The starting design is a nanobody (VHH) set against a putative quinol monooxygenase from Campylobacter concisus. The structures and binding effects described here all come from computation, not from experiment.

Target sequence: MTNLSLKAKSDAKFEKIIKKYMQKSVDDAAFAQFAFSQKEAPNKWILVEIYKDEASFESYRHSENYKAYAKERAGLIDEFDGFALKNETSFSKVKF

Starting nanobody: QVQLQESGGGLVQAGGSLRLSCATSTHIFGFAQMAWFRQAPGKEREFVAVLNLLEGTTDYANSVKNRFTISRDNAKNTVYLQMNSLKPEDTAVYYCAASTKVRDRMTPEDAKNWGQGTQVTVSS

Backbone model:
């Protein structure tokens, strides 16, 4: 999971970048990815990335797709706080 | 808790080189910046170098510019400080620090996590 804040007026550009690269990530490596922005604070985002295992995550981190993503988002981020989460329990009407 | 551990300190003659390492207990991409600070006896902790982990940019204190290089190894979750042309005034305890804030330089107040420090001693 990543909790991030964008620099002022960066939300529209970041949204385009995220849409492009999250689709590629799910196609290539990730099991699922979600991006949320706050309704009343459009520069504040939460990213949730789900991988099958640690190896899939490490493979993505070293991919050309990740490198291109990192380059395009350059200069848009003011604060970035990432951490790994353990899935303790989950419930869903639709199985992920 | 994220833990930072410095290594590579020691005694070296003036003009010599050392490479410090800062290993993290987790992936370094969870931070926005990593930096090195140093503290000589009786002095305040001072900024040495910063690496922006998101963009790959660096900055240095004027006293170490062109002698020190900050770098990273993403596969090892490690940040390095290569110290060349060492001088007696470089003698200090060196600390690594991590922050979630994107700034031109890290301040001690920005740091979320600190290492325990590694001693560097440069003899004349």
């Amino acid at each position: 999971m990543t909790n991030l804040s964008l620099k002022a007026k960066s939300d529209a550009k970041f949204e385009k970048i995220i849409k492009k690269y999250m689709q590629k990530s799910v196609d290539d490596a990730a099991f699922a990815q979600f991006a949320f922005s706050q309704k009343e604070a459009p520069n504040k985002w939460i990213l949730v990335e789900i991988y099958k295992d640690e190896a899939s995550f490490e493979s993505y981190r070293h991919s050309e797709n990740y490198k291109a993503y990192a380059k395009e988002r350059a200069g848009l981020i003011d604060e970035f706080d990432g951490f790994a989460l353990k899935n303790e329990t989950s419930f869903s009407k639709v199985k992920f | 808790q994220v833990q930072l551990q410095e290594s590579g300190g020691g005694l070296v003659q003036a003009g010599g080189s050392l490479r410090l390492s800062c290993a993290t207990s987790t992936h370094i991409f969870g931070f926005a910046q990593m930096a090195w600070f140093r503290q000589a006896p009786g002095k305040e902790r001072e900024f040495v170098a910063v690496l922006n982990l998101l963009e790959g940019t660096t900055d240095y204190a004027n006293s170490v510019k062109n002698r020190f290089t900050i770098s990273r190894d993403n596969a090892k979750n490690t940040v390095y400080l290569q110290m060349n042309s060492l001088k007696p005034e470089d003698t200090a305890v060196y600390y690594c620090a991590a922050s979630t804030k994107v700034r031109d330089r890290m301040t001690p107040e920005d740091a979320k996590n600190w290492g325990q420090g590694t001693q560097v001693t440069v003899s004349s």

Residues are numbered sequentially along each chain, not by an antibody scheme. The nanobody lies along the target's strand from D78 to F83, where binder G30, T100 and V102 form backbone hydrogen bonds with G82, F80 and D78, respectively. In CDR3, R103 and K112 add salt bridges to target D78 and D81. In CDR1, H27 and F29 rest on a target helix at F57, with F29 also reaching R61. In CDR2, L54 meets target I77 and F80, while E55 touches A74 and hydrogen-bonds to the G75 backbone.

## Variant 1: CDR1 and CDR2

Together, H27M, F29W, G30L and L54Q are predicted to strengthen binding, and this variant becomes the working design. M27 stays against target F57 but gives up the histidine's hydrogen bond to E58, and W29 brings a larger ring to F57 and R61. L30 preserves the backbone bond to target G82 and adds a side chain that packs on G82 and F83. Q54 trades contact with target I77 for a hydrogen bond to R73, still touching F80. Added nonpolar contact is a plausible source of the gain, though no single mutation can be credited.

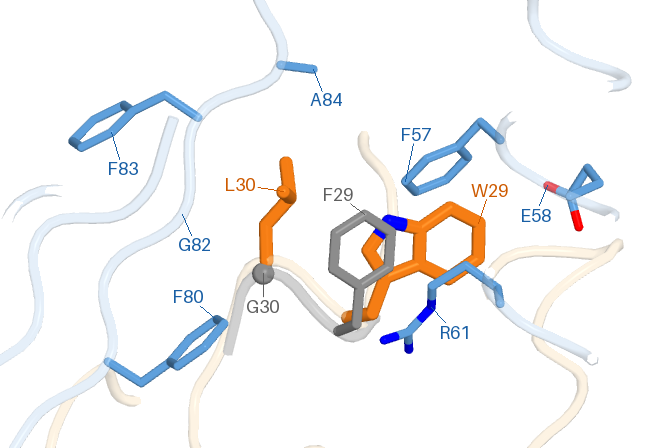
F29W and G30L are shown near target F57, R61, G82 and F83, with old side chains gray, new ones orange and target residues blue. Only one of the repeated predictions is pictured each time, with dashes for its possible hydrogen bonds; the text counts only contacts that most of the models share.

## Variant 2: position 31

With F31I, predicted affinity increases, and the mutation is carried forward. Both side chains only graze target F80, so direct contact does not explain the result. Elsewhere, binder W29 gains a hydrogen bond to target E58, T100 packs on E79, and R103 bonds to the D78 backbone. The smaller side chain may let the loops settle more closely.

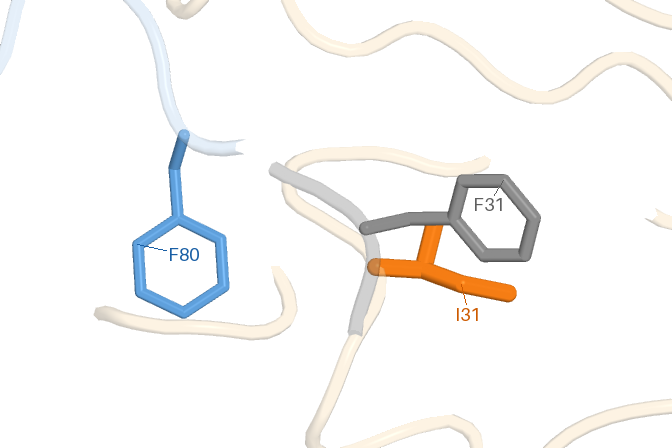
F31I is shown beside target F80.

## Variant 3: positions 30, 100 and 103

The combination of L30I, T100F and R103E is strongly disfavored by the calculation, which finds no reliable placement for the binder. In the working design, these positions contact the target from D78 to A84. R103E puts an acid where arginine paired with target D78, and T100F removes a hydrogen bond to E79 while adding bulk. Either could contribute, as could the changed branching at position 30.

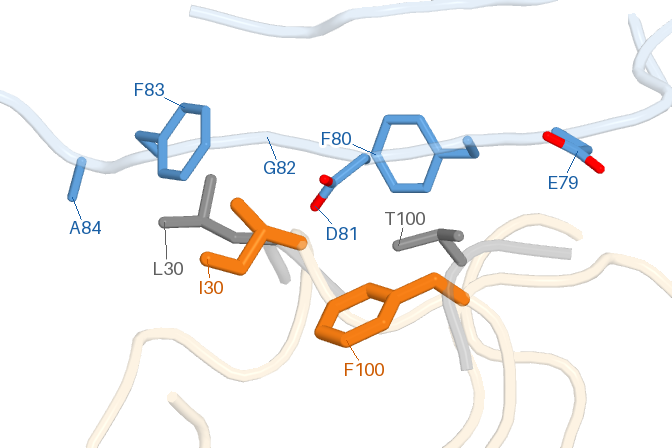
L30I and T100F are shown with target E79 through A84.

## Variant 4: all three loops

Predicted affinity falls sharply with L30S, A32W, E55D and T100V, and the binding geometry is uncertain. Serine offers less surface than L30 to target F83 and A84, and tryptophan is far larger than the A32 that rests on F80. The shorter D55 may not reach target G75, and V100 lacks the hydroxyl that bonded to E79. These possible costs cannot be separated.

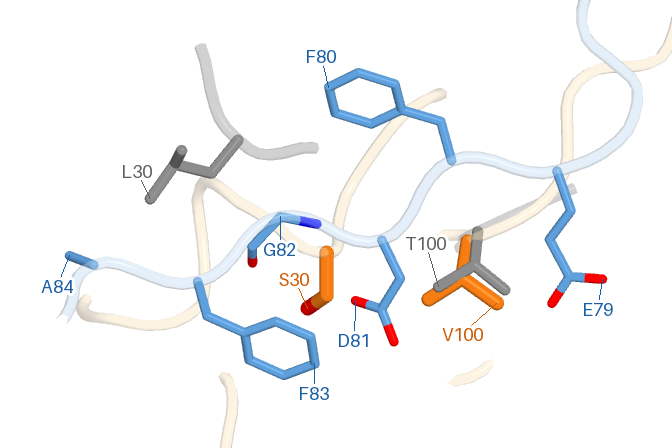
T100V and L30S are shown near target E79 through A84, with the variant laid onto the earlier design's pose.

## Variant 5: position 33

Q33S leaves predicted affinity essentially unchanged and is not adopted here. Neither side chain makes a lasting contact with the target. Nearby, binder V102 gains contact with target E79, while T100 loses its contacts with that residue and R103 its bond to the D78 backbone, with no evident net effect.

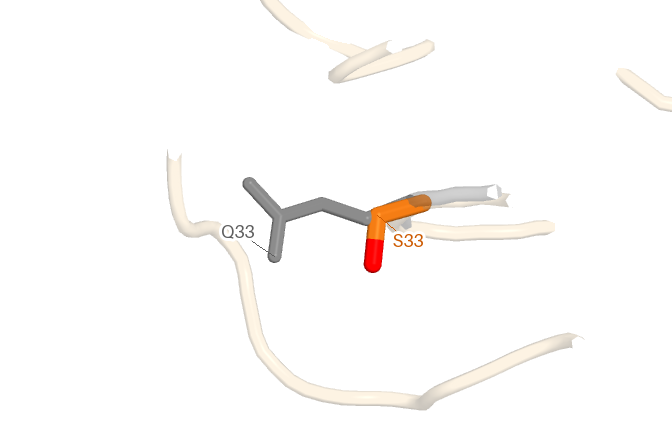
Q33S is shown with no target residue close enough to draw.

## Variant 6: CDR1 and CDR3

L30F, A32G, T100K and V102G are jointly predicted to weaken binding. F30 extends its reach to target F57, and K100 forms a salt bridge with D81, although binder K112 loses its own bridge to that residue. G32 scarcely reaches target F80, and G102 keeps its backbone bond but sheds the packing on I77 and D78. The lost packing and the flexibility of two glycines may outweigh the additions.

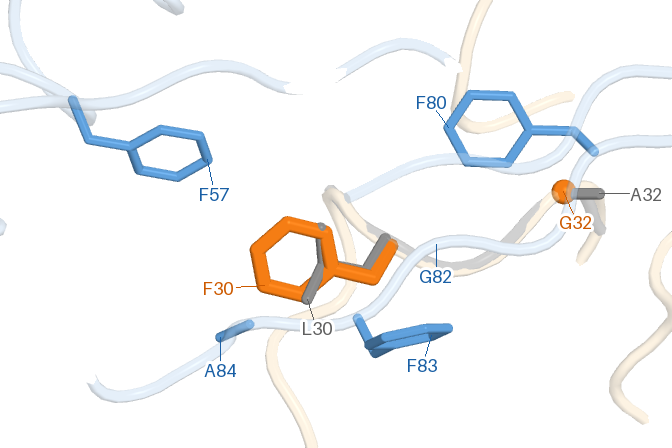
L30F and A32G are shown with target F57, F80, G82, F83 and A84.

## Variant 7: positions 33, 100 and 108

The calculation favors Q33S, T100I and P108L together, and all three enter the working design. I100 loses the threonine's hydrogen bond to target E79 but keeps the backbone bond to F80 and the packing on E79 and D81. Binder K101 now forms a salt bridge with target E79 and V102 packs against it, while R103 lets go of D78.

Isoleucine, like threonine, branches near the backbone and suits an extended strand, and it can lie against the carbon portions of acidic side chains. Position 100 is thus a plausible source of the gain, since Q33S was neutral alone and position 108 has no stable target contact. An indirect effect of replacing the proline remains possible.

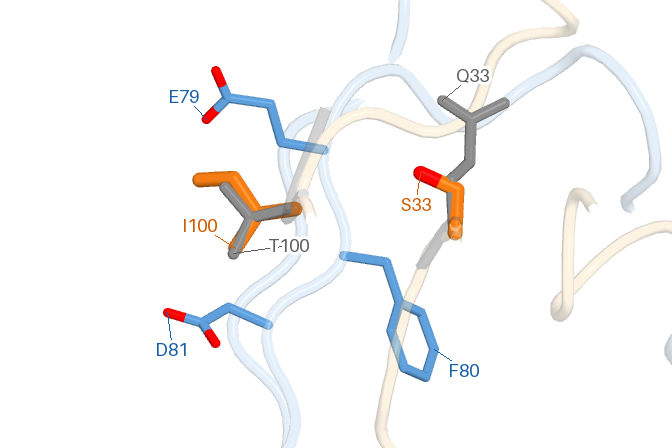
T100I and Q33S are shown with target E79, F80 and D81.

## Variant 8: position 102

Predicted affinity is much lower with V102Y. Valine packs on target I77, D78, E79 and F80; tyrosine loses E79 but retains the others and the backbone bond to D78. Farther away, binder E55 loses its bond to target G75, and K112 its bridge to D81. The large ring probably shifts the binder enough to disturb contacts in two loops.

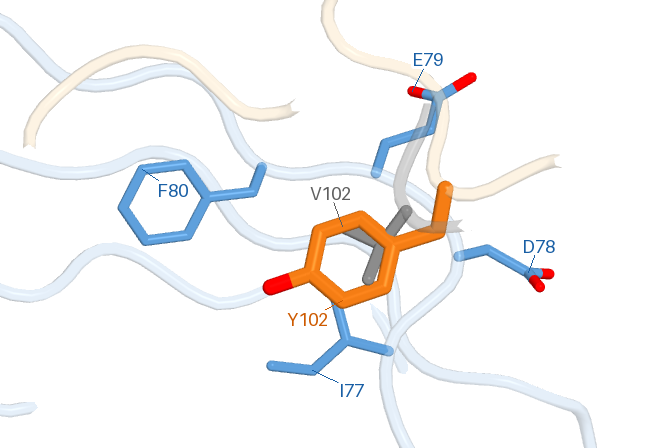
V102Y is shown with target I77 through F80.

## Variant 9: position 32

A32L is predicted to weaken binding greatly, and no dependable pose emerges. The alanine's methyl group sits against target F80, in the middle of the strand the binder follows. Leucine is also hydrophobic, so the likelier difficulty is fitting its longer, branched shape there.

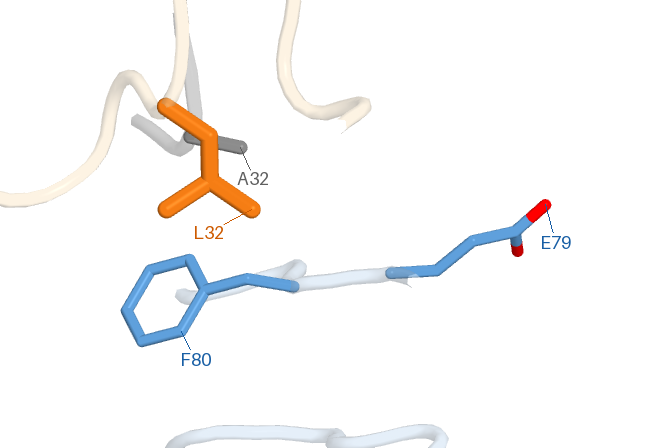
A32L is shown with target E79 and F80.

## Variant 10: positions 27, 30, 32 and 112

M27Y, L30M, A32Y and K112H bring a large decrease in predicted affinity. Y27 leaves target F57 for E54 and A84, while M30 keeps the leucine's contacts and adds F57. Y32 still packs on target F80, so a larger residue there does not always prevent docking, though it may strain the fit. H112, shorter than lysine and mostly uncharged, loses the salt bridge to target D81. That loss may matter, but it is not isolated.

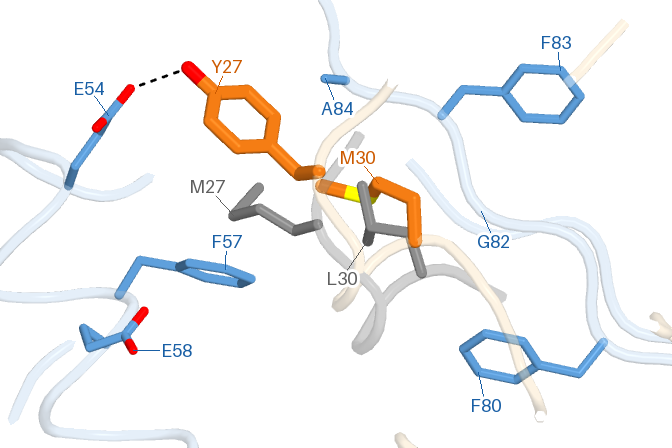
L30M and M27Y are shown near target E54, F57, F83 and A84.

## Variant 11: position 55

E55Q lowers predicted affinity. Glutamine still touches target A74 but loses the hydrogen bond to the G75 backbone. Because the two side chains are nearly the same size, the result points to the carboxylate, a strong acceptor for a backbone NH.

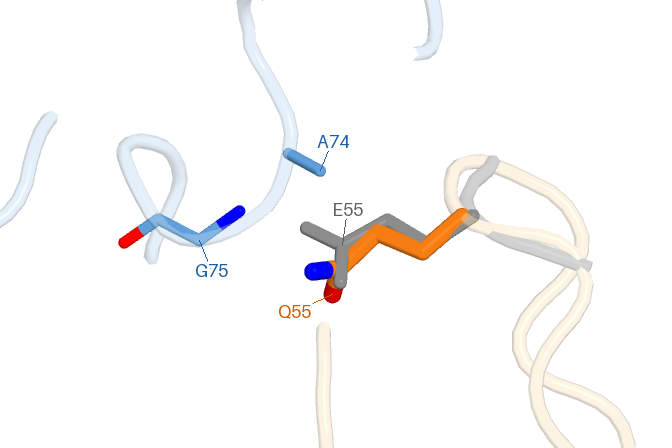
E55Q is shown with target A74 and G75.

## Variant 12: position 30

The calculation disfavors L30N. Asparagine retains the backbone bond to target G82 and contact with G82 and F83, but no longer reaches A84; binder V102 also loses contact with F80. This patch appears to suit leucine's nonpolar surface better than a polar amide, which is costly to draw out of water.

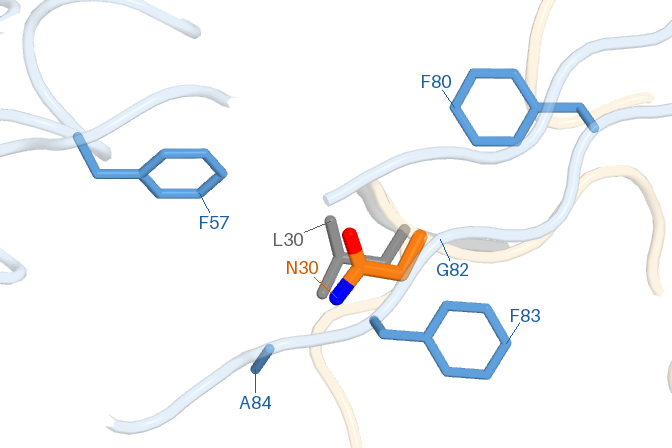
L30N is shown near target F57, G82, F83 and A84.

## Variant 13: positions 30 to 32 and 102

With L30I, I31V, A32N and V102A, predicted affinity decreases steeply and the binder has no well-defined position. Three consecutive CDR1 residues change, including a polar replacement beside target F80. Alanine also offers less than V102 to target I77 through F80. Without a trustworthy structure, the cause remains open.

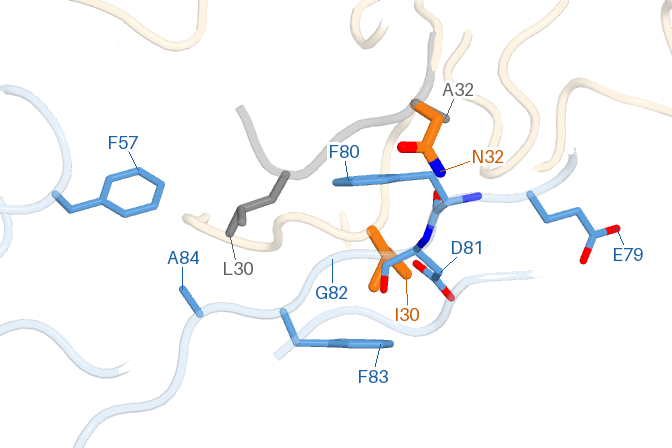
L30I and A32N are shown near target F80, G82 and F83, with the variant laid onto the earlier design's pose.

## Variant 14: position 31

I31D is strongly disfavored by the calculation and yields no credible docked arrangement. The isoleucine has only marginal contact with target F80, too little to account for this. It may instead support the shape of CDR1, a role that a charged aspartate would fill poorly.

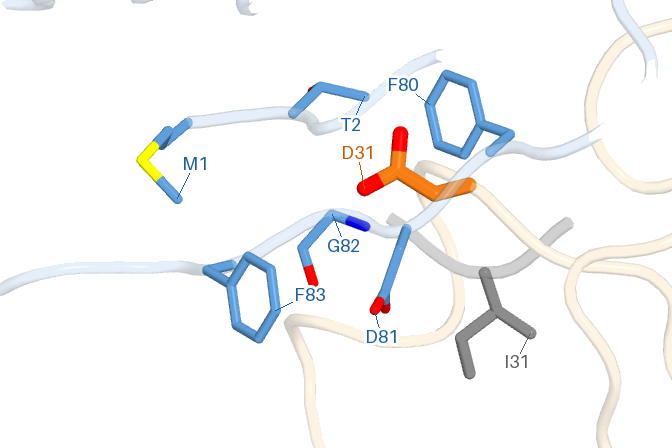
I31D is shown near target F80 through F83, with the variant laid onto the earlier design's pose.

## Variant 15: positions 30, 31, 54 and 100

L30Y, I31T, Q54D and I100V give a far lower predicted affinity. Y30 still packs on target G82 through A84 but loses the backbone bond, while T31 remains at the fringe of F80. D54 gains a salt bridge to target R73 and a bond to G75, yet leaves F80, and binder E55 loses its own G75 bond. V100 no longer packs on target E79, nor M27 on F57. The new charge pair apparently cannot offset these scattered losses.

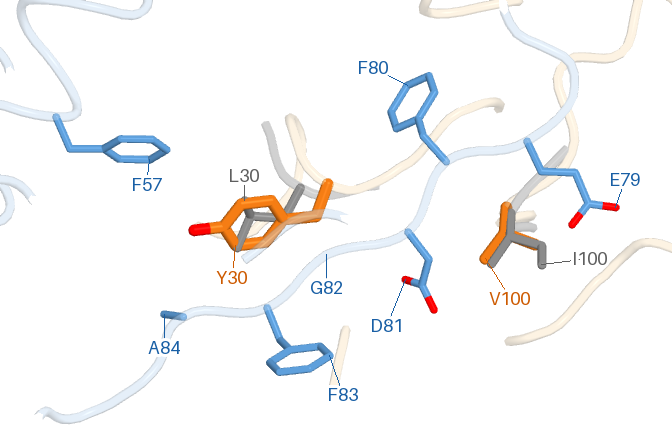
L30Y and I100V are shown with target F57 and E79 through A84.

## Variant 16: positions 27, 31, 55 and 100

Combining M27Y, I31V, E55Q and I100L is predicted to weaken binding substantially. Y27 adds target E54 and A84 to its F57 contact, and V31 stays marginal to F80. Q55 again lacks the bond to target G75, L100 loses E79, and binder K112 parts from D81. E55Q, already disfavored alone, probably explains part of the decline.

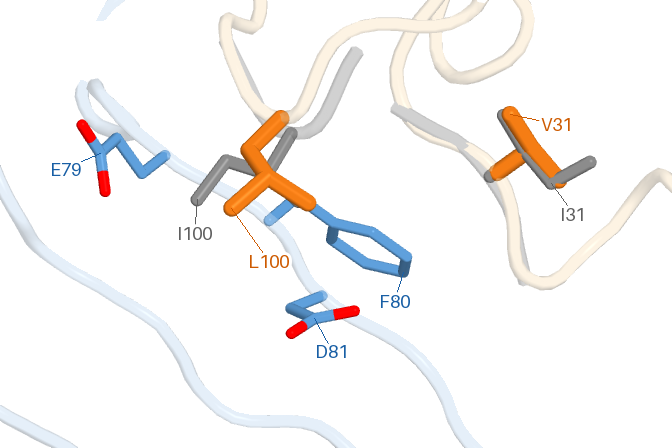
I100L and I31V are shown with target E79, F80 and D81.

## Variant 17: positions 26, 30 and 102

Predicted affinity drops far below that of the working design with T26Y, L30G and V102L. Y26 loses the threonine's faint contact with target A84. G30 keeps only its backbone bond; binder W29 gains contact with target G82 and F83 but loses its E58 bond, and M27 leaves F57. L102 packs only on target I77, although its bond to D78 survives. Backbone pairing thus seems insufficient without well-fitted side chains.

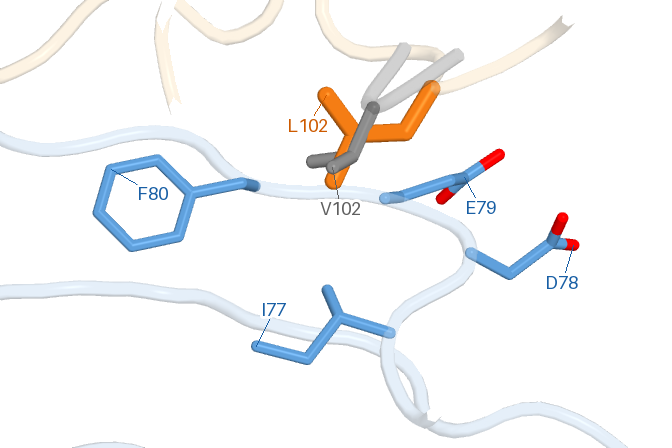
V102L is shown with target I77 through F80.

## Variant 18: position 101

K101N causes a large decrease in predicted affinity, and the binder cannot be placed with confidence. Lysine both packs against target E79 and forms a salt bridge with it. The short, neutral asparagine lacks the charge and much of the reach, which suggests that this pairing helps hold CDR3 in place.

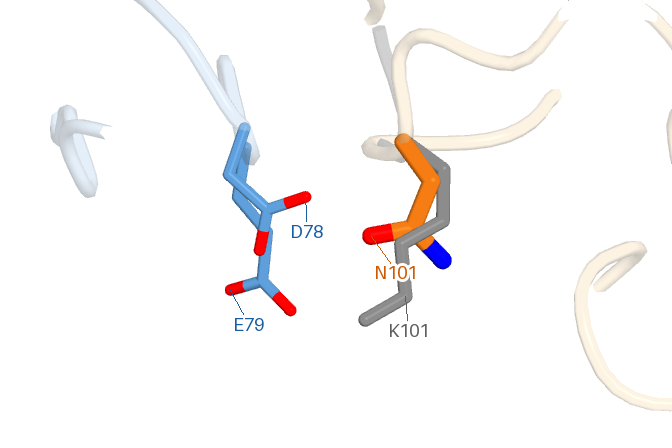
K101N is shown near target D78 and E79, with the variant laid onto the earlier design's pose.

## What the target asks of a binder

The best design overall is variant 7, which carries H27M, F29W, G30L, F31I, Q33S, L54Q, T100I and P108L. Its predicted affinity is much higher than that of the starting design, and confidence in its modelled interface is moderate.

Final nanobody: QVQLQESGGGLVQAGGSLRLSCATSTMIWLIASMAWFRQAPGKEREFVAVLNLQEGTTDYANSVKNRFTISRDNAKNTVYLQMNSLKPEDTAVYYCAASIKVRDRMTLEDAKNWGQGTQVTVSS

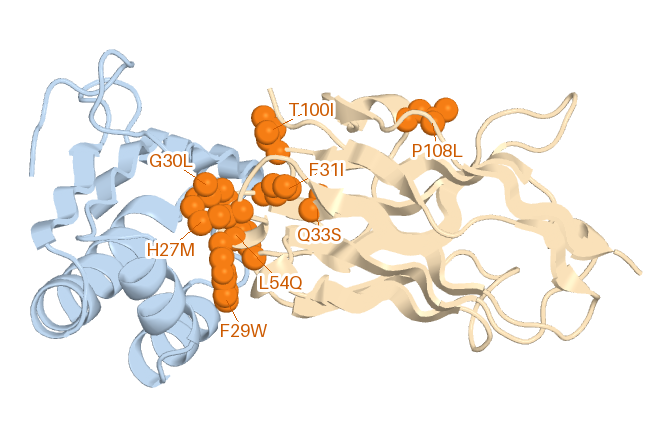
The whole final complex is shown with the target pale blue, the binder pale orange and side chains that differ from the start as orange spheres.

The predictions favor a binder that pairs with the target strand at D78, F80 and G82 and covers it with closely fitted nonpolar side chains: valine at binder position 102, isoleucine at 100 and leucine at 30. Alanine at 32 suits target F80, and isoleucine at 31 appears to help indirectly. Around this core, the favored design places lysines at 101 and 112 against target E79 and D81, and glutamate at 55 against the G75 backbone. M27 and W29 cover target F57, and Q54 bonds to R73, although these three, like I100 and K112, were never tested alone.

The changes to avoid, according to the calculation, are tyrosine at 102, leucine at 32, aspartate at 31, asparagine at 30, and neutral amides in place of K101 or E55. New contacts offer little predicted benefit when they come at the expense of the fit along the strand.